# Side-chain replacements in a minibinder against a DUF3024 protein

The target is a DUF3024 domain-containing protein from Saccharospirillaceae.

Target sequence: MRNQISKPNSTVPTDFERRQIDRQVQNFLLNVVPVNYRGPGEVRFSAEQWTVELFEVQAHPVHRQRGVRLPLALLRSDGRGQPWQLFFRGEQGHWREYPVTDKQPFLRLEAALAEIESDKYRVFW

Starting minibinder sequence: MSVLEQIRELLKEMQEAKGKGDKEGMREKVEAAVKLAKENPEEFSNDKVKGSLSVVKSKVLEGSEELTLGDYLRVMAFLDAVIEEEKQ

Computed backbone of the complex, before any changes:
Amino acid sequence: MRNQISKPNSTVPTDFERRQIDRQVQNFLLNVVPVNYRGPGEVRFSAEQWTVELFEVQAHPVHRQRGVRLPLALLRSDGRGQPWQLFFRGEQGHWREYPVTDKQPFLRLEAALAEIESDKYRVFW
Amino acid sequence: MSVLEQIRELLKEMQEAKGKGDKEGMREKVEAAVKLAKENPEEFSNDKVKGSLSVVKSKVLEGSEELTLGDYLRVMAFLDAVIEEEKQ
């Protein structure tokens, strides 16, 4: 009796895809963040499904044993092969969608990360 | 309204002036916030609030670099955290 492997859900990355996302974001943390981030904390990420959040961690101003998480960017895709949306924080602390360049969505995660690096609208750093 | 709440409001007004391209208005609001902090050292004693306001002062009043949205959001987050704790 053949065990039927469930058809991959397009909203669930494979282990290889998960590692690729982690590697791309880890490379960004290694090579881009030290040049651009000037705060006293640390920039970290969380990756779950096709969603990546970049955030700064600093000590809580009153409860120094706690961290406070200061979101920097959100990157989201609807699934395998779908473009990535990039979000920045608006002045009220909510997520606002980053303007897509001219005629091309962010087809790869690297392209969205490159926009964070360049920060041409001064909304991330 | 507490000193920290007054500073928070002044910085919100600074950000509104920035959105209008009103550099003189920005400077005015930051100067007022810094003055209020200096005049009230006991109420303005938190190191995270002091540090994040110092970045805003340096960029707006001393022209060290351009003020970023991140600079504003950090100081507002720390002010909110301290204000919230004081209400408990």

All structures and binding effects described here come from computation, and none is an experimental measurement.

## 1. Mutant K48Y

K48Y, in the binder's helix 3, is predicted to impair binding severely. The original Lys48 hydrogen-bonds to the target's Gln58 and lies against its Ala59 and Pro61. With the stiffer, uncharged tyrosine, the model finds no reliable arrangement of the complex, so the cause cannot be traced to a particular contact. The starting sequence remains the working design.

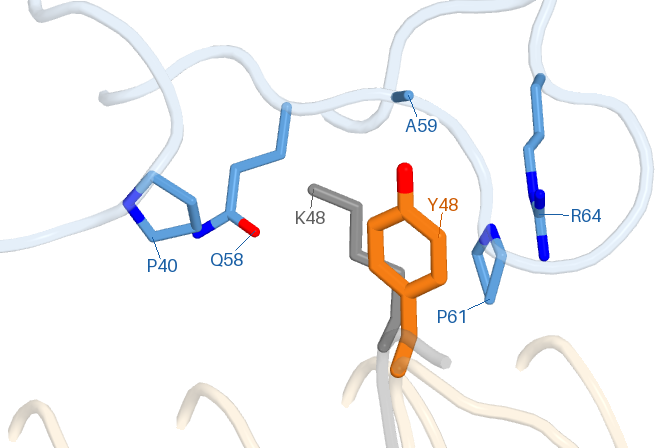
K48Y near the target's Gln58, Ala59, Pro61 and Arg64, with the old side chain in gray, the new one in orange and target residues in blue. The close-ups each come from a single predicted structure, whose polar contacts are dashed; a bond that most other predictions lack is treated as absent in the text.

## 2. Mutant F78H

With F78H, in helix 4, predicted affinity falls sharply. The binder's Phe78 rests on the target's Gln58 and Pro61, whereas the histidine mutant cannot be placed on the target with confidence. Aromatic rings stack well on proline, and the smaller, more polar histidine may cover this surface poorly. Phe78 stays.

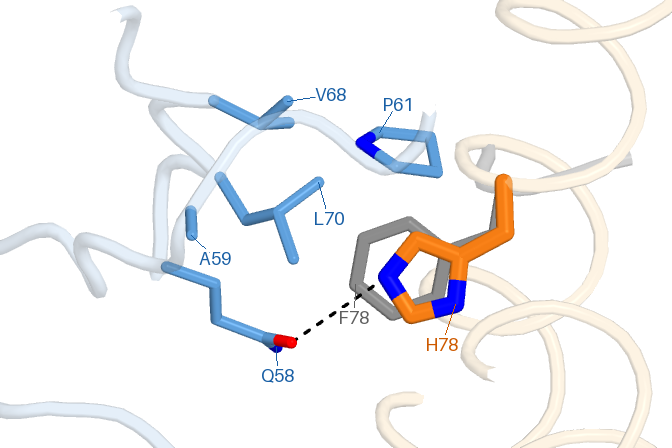
F78H beside the target's Gln58, Pro61, Val68 and Leu70.

## 3. Mutant K48N

The K48N mutant is far less likely to bind, by the model. Again no dependable complex emerges. Asparagine can form hydrogen bonds, but it lacks lysine's long hydrocarbon stem, which may matter for covering the target's Ala59 and Pro61. The replacement is dropped.

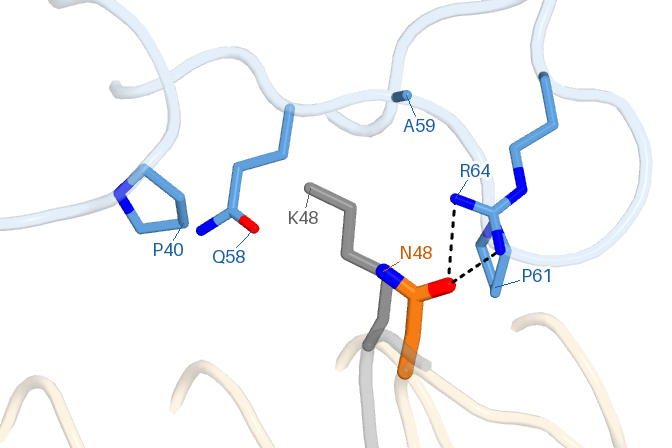
K48N with the target's Gln58, Ala59, Pro61 and Arg64.

## 4. Mutant E66D

E66D, in a binder loop, leaves predicted affinity about where it was. Glu66 forms a salt bridge with the target's Arg122, which aspartate, one carbon shorter, hardly reaches. This ion pair seems to contribute little, as is common where water competes for the charges. The working design keeps Glu66.

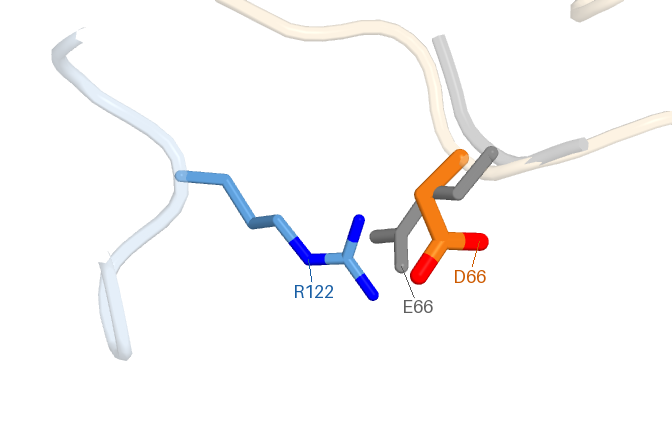
E66D opposite the target's Arg122.

## 5. Mutant A81V

A81V, in helix 4, is computed to be neutral. The binder's Ala81 touches the target's Pro61, and valine extends the contact to His60. There is evidently room for a larger side chain, but this added contact brings no clear benefit, and valine is not adopted.

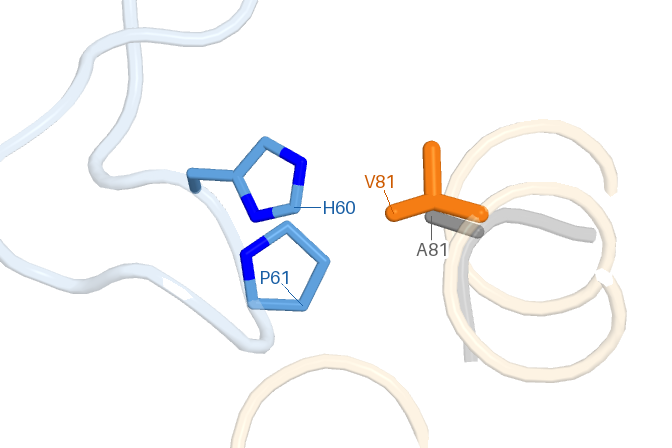
A81V next to the target's His60 and Pro61.

## 6. Mutant A81L

A81L is predicted to improve binding greatly. Leucine keeps alanine's contact with the target's Pro61 and reaches both His60 and Val68. Elsewhere, the binder's Thr68 settles against the target's Arg122, and the binder's Leu69 forms a main-chain hydrogen bond with that arginine.

The comparison with valine suggests that reach matters. Leucine branches one carbon farther from the backbone, which lets it meet the nonpolar Val68, and it also suits a helix better. The mutant becomes the working design.

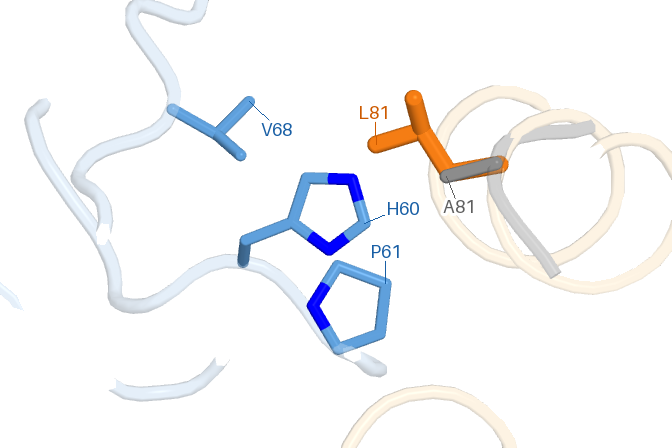
A81L among the target's His60, Pro61 and Val68.

## 7. Mutant L73K

L73K, in helix 4, makes little difference to predicted binding. Leu73 lies against the target's Arg89 and Glu91, while lysine instead hydrogen-bonds to the Arg89 backbone. The binder's Asp47 also picks up a salt bridge with the target's Arg64, and the binder's Gln15 stops resting on Glu91. These gains and losses appear to balance, and Leu73 is retained.

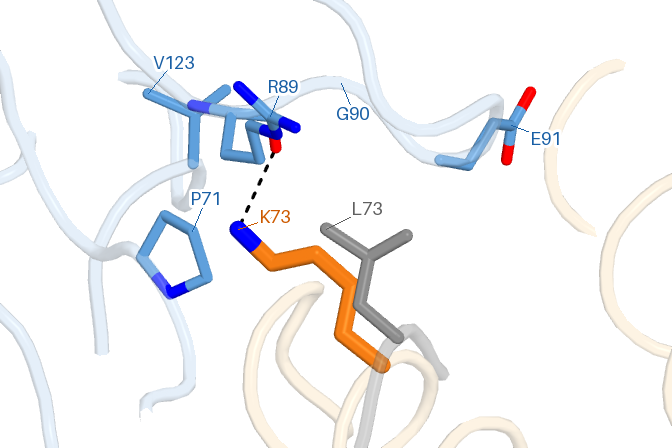
L73K near the target's Arg89, Gly90 and Glu91.

## 8. Mutant K48I

K48I is expected neither to help nor to hurt. Isoleucine gives up lysine's contacts with the target's Gln58 and Ala59, holds on to Pro61 and meets Arg64. Farther away, the binder's Thr68 loses touch with the target's Arg122, and its Leu69 with the target's Phe88 and Gly90.

Neither the charge nor the hydrogen bond of Lys48 seems essential here. Isoleucine may supply nonpolar surface that asparagine lacks, although the working design now has Leu81, which could make it more forgiving. Lys48 is kept.

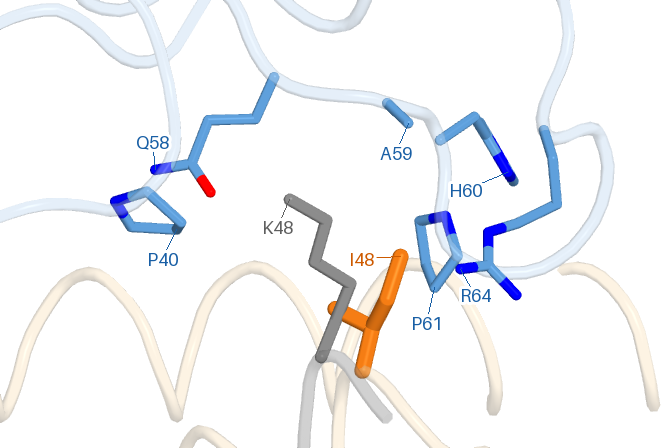
K48I beside the target's Gln58, Ala59, Pro61 and Arg64.

## 9. Mutant Q15A

Predicted affinity holds steady with Q15A, in helix 1. The binder's Gln15 lies against the target's Glu91 and hydrogen-bonds to it, whereas alanine only grazes it. Since trimming the side chain costs so little, this polar contact is probably dispensable. The working design is unchanged.

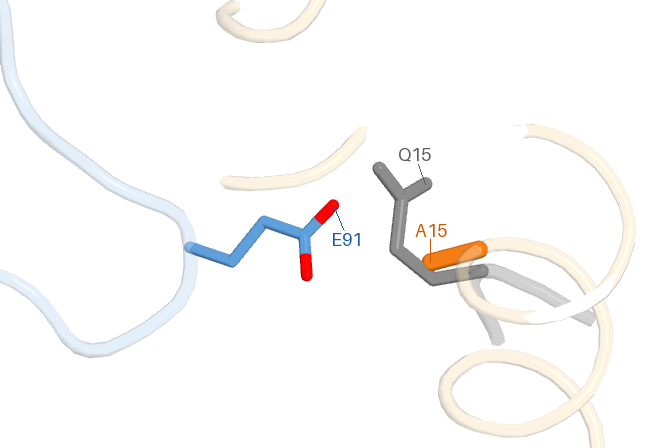
Q15A facing the target's Glu91.

## 10. Mutant N46E

N46E, in a binder loop, is computed to be unfavorable. Asn46 touches the target's Pro61 and hydrogen-bonds to its backbone. Glutamate abandons these contacts for a salt bridge with the target's Arg64, which the binder's Asp47 also engages. Meanwhile the binder's Thr68 and Leu69 lose their hold on the target's Arg122, and its Arg74 loses a hydrogen bond to the backbone of the target's Trp125.

The pull toward Arg64 may shift the binder at the expense of these distant contacts. Asn46 stays.

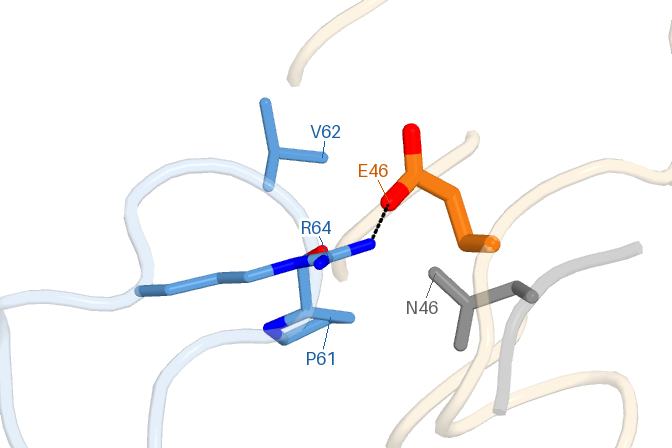
N46E with the target's Pro61, Val62 and Arg64.

## 11. Mutant G70P

The G70P mutant, altered near the start of helix 4, is more likely to bind, by the model. The binder's Gly70 scarcely touches the target's Trp125, but proline nestles against Val123, Phe124 and Trp125. The hydrogen bond from the binder's Arg74 to the Trp125 backbone is lost.

Proline is well tolerated in the first turn of a helix. Here it probably both covers a hydrophobic patch and stiffens a backbone that glycine leaves flexible. The working design now carries A81L/G70P.

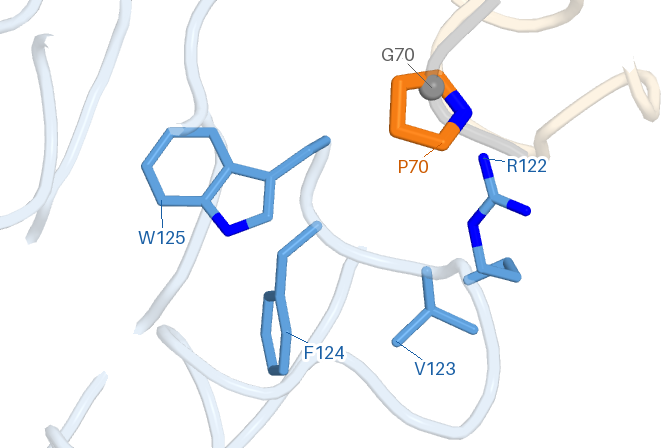
G70P against the target's Val123, Phe124 and Trp125.

## 12. Mutant G25A

G25A, in helix 2, has no clear effect on predicted affinity. Neither glycine nor alanine makes lasting contact with the target, although a hydrogen bond appears between the binder's Thr68 and the backbone of the target's Trp125. Alanine generally stabilizes helices, but any such effect does not show in the outcome, and it is not carried forward.

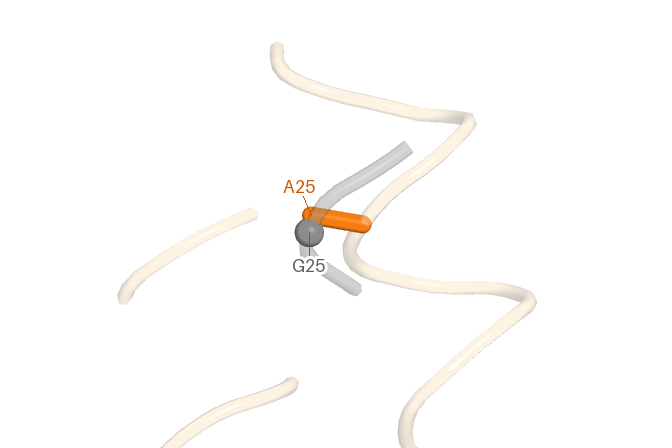
G25A, with no target residue near enough to be drawn.

## 13. Mutant K48F

K48F is computed to be roughly neutral. Phenylalanine covers the target's Ala59 and Pro61, as lysine does, and adds Arg64 while forgoing the hydrogen bond to Gln58. The binder's Arg74 gains contact with the target's Pro40, and its Asn46 no longer rests on Pro61.

An aromatic ring can therefore fit, so bulk alone is an unlikely explanation for the tyrosine result. The hydroxyl could be responsible, but so could the background: tyrosine and asparagine enter the starting design, while isoleucine and phenylalanine enter improved ones. Lys48 remains.

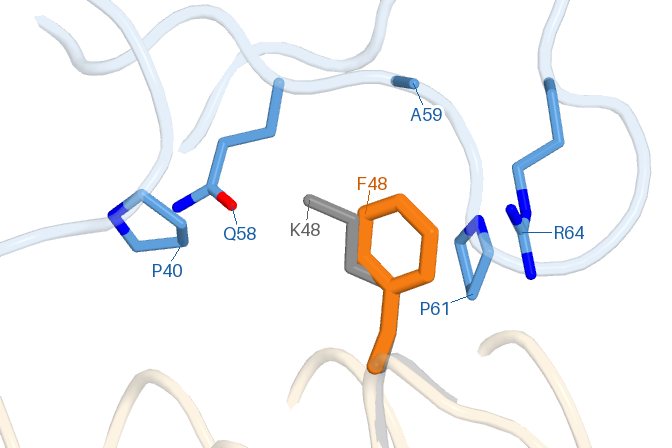
K48F alongside the target's Gln58, Ala59, Pro61 and Arg64.

## 14. Mutant E85D

With E85D, late in helix 4, the design is about as likely to bind as before, by the model. Glu85 lies against the target's His60, Val62 and His63 and hydrogen-bonds to His63. Aspartate keeps that bond and the Val62 contact, and the binder's Thr68 gains a hydrogen bond to the backbone of the target's Trp125. Either acid seems adequate, so Glu85 is left in place.

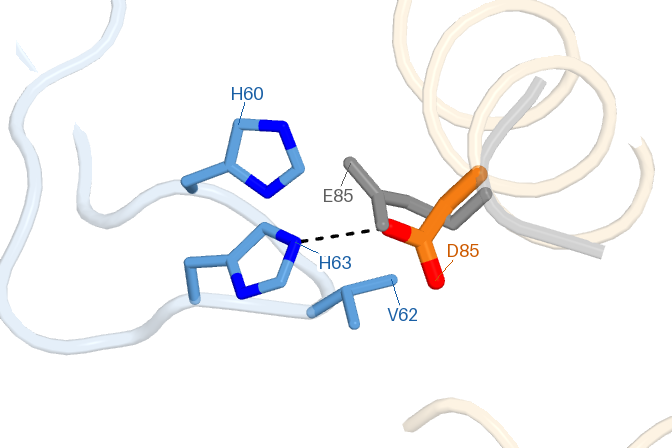
E85D near the target's His60, Val62 and His63.

## 15. Mutant N46L

N46L leaves predicted binding essentially unchanged. Leucine cannot reproduce asparagine's hydrogen bond to the backbone of the target's Pro61, and it only brushes Pro61 and Val62. This suggests that the penalty with glutamate comes from its charge or the accompanying rearrangement, more than from losing that bond. The working design retains Asn46.

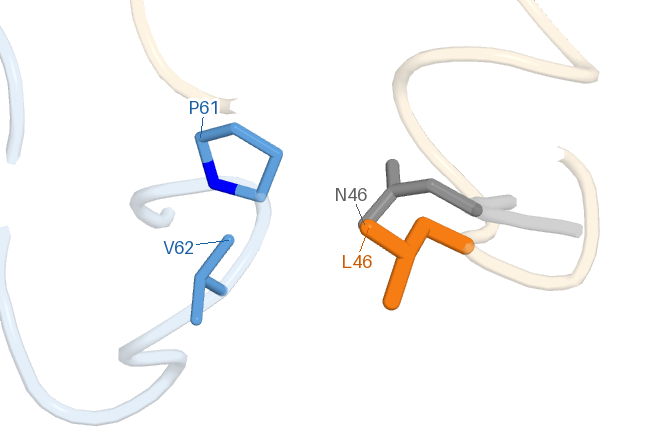
N46L beside the target's Pro61 and Val62.

## 16. Mutant Q15F

Predicted affinity neither rises nor falls appreciably with Q15F. Phenylalanine lies against the target's Glu91 without glutamine's hydrogen bond. Taken with the alanine mutant, this points to a position with little preference for size or polarity. Gln15 is kept.

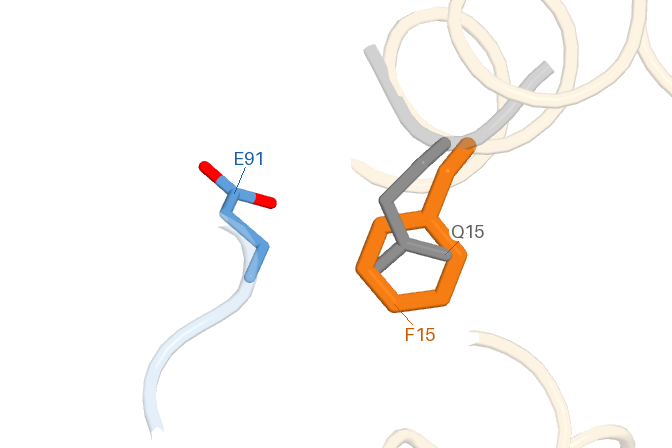
Q15F next to the target's Glu91.

## 17. Mutant A77V

A77V, in helix 4, is expected to help binding. The binder's Ala77 falls just short of good contact with the target's Leu70, and valine closes the gap. The binder's Glu85 loses contact with the target's His60, apparently at little cost. The gain probably comes from burying nonpolar surface against leucine, and the replacement joins the working design.

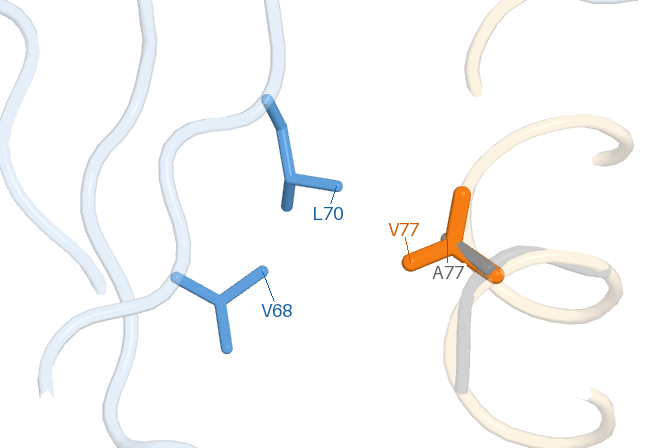
A77V with the target's Val68 and Leu70.

## The resulting design

The best design carries A81L/G70P/A77V. It is predicted to bind far better than the starting sequence, and its interface is modelled with confidence.

Final sequence: MSVLEQIRELLKEMQEAKGKGDKEGMREKVEAAVKLAKENPEEFSNDKVKGSLSVVKSKVLEGSEELTLPDYLRVMVFLDLVIEEEKQ

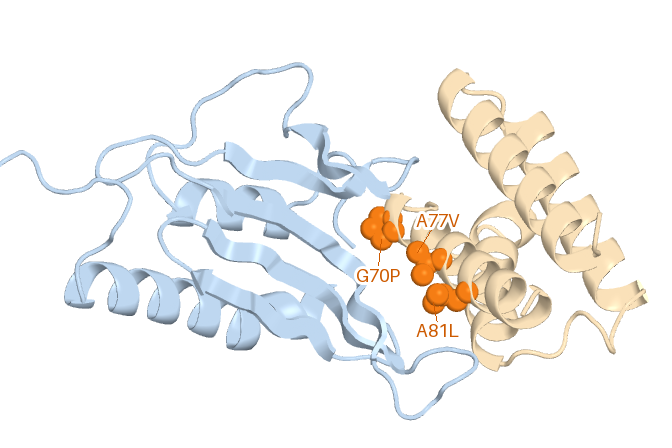
The final complex, with the target in pale blue, the binder in pale orange and the side chains that differ from the start as orange spheres.

## What this target wants from a binder

The predictions favor close nonpolar packing along the binder's helix 4. Position 81 does best with leucine, long enough to reach the target's Val68 as well as His60 and Pro61. Position 77 benefits from valine against the target's Leu70, and position 70 from proline against the target's Val123, Phe124 and Trp125. The binder's Phe78 is best preserved over the target's Gln58 and Pro61. Its Leu69, Arg74 and Val82 also sit in the interface, but their preferences are untested.

Polar contacts around this core appear more negotiable. The binder's positions 15, 46, 66, 73 and 85 each accept at least one alternative, though none gains from it. Position 48 suits lysine and, in the improved designs, tolerates isoleucine or phenylalanine over the target's Pro61.

The model disfavors histidine at binder position 78, glutamate at 46 and, at least in the starting design, tyrosine or asparagine at 48. The computed gains all come from enlarging a small residue until it meets hydrophobic target surface, while new hydrogen bonds and salt bridges without such packing bring none.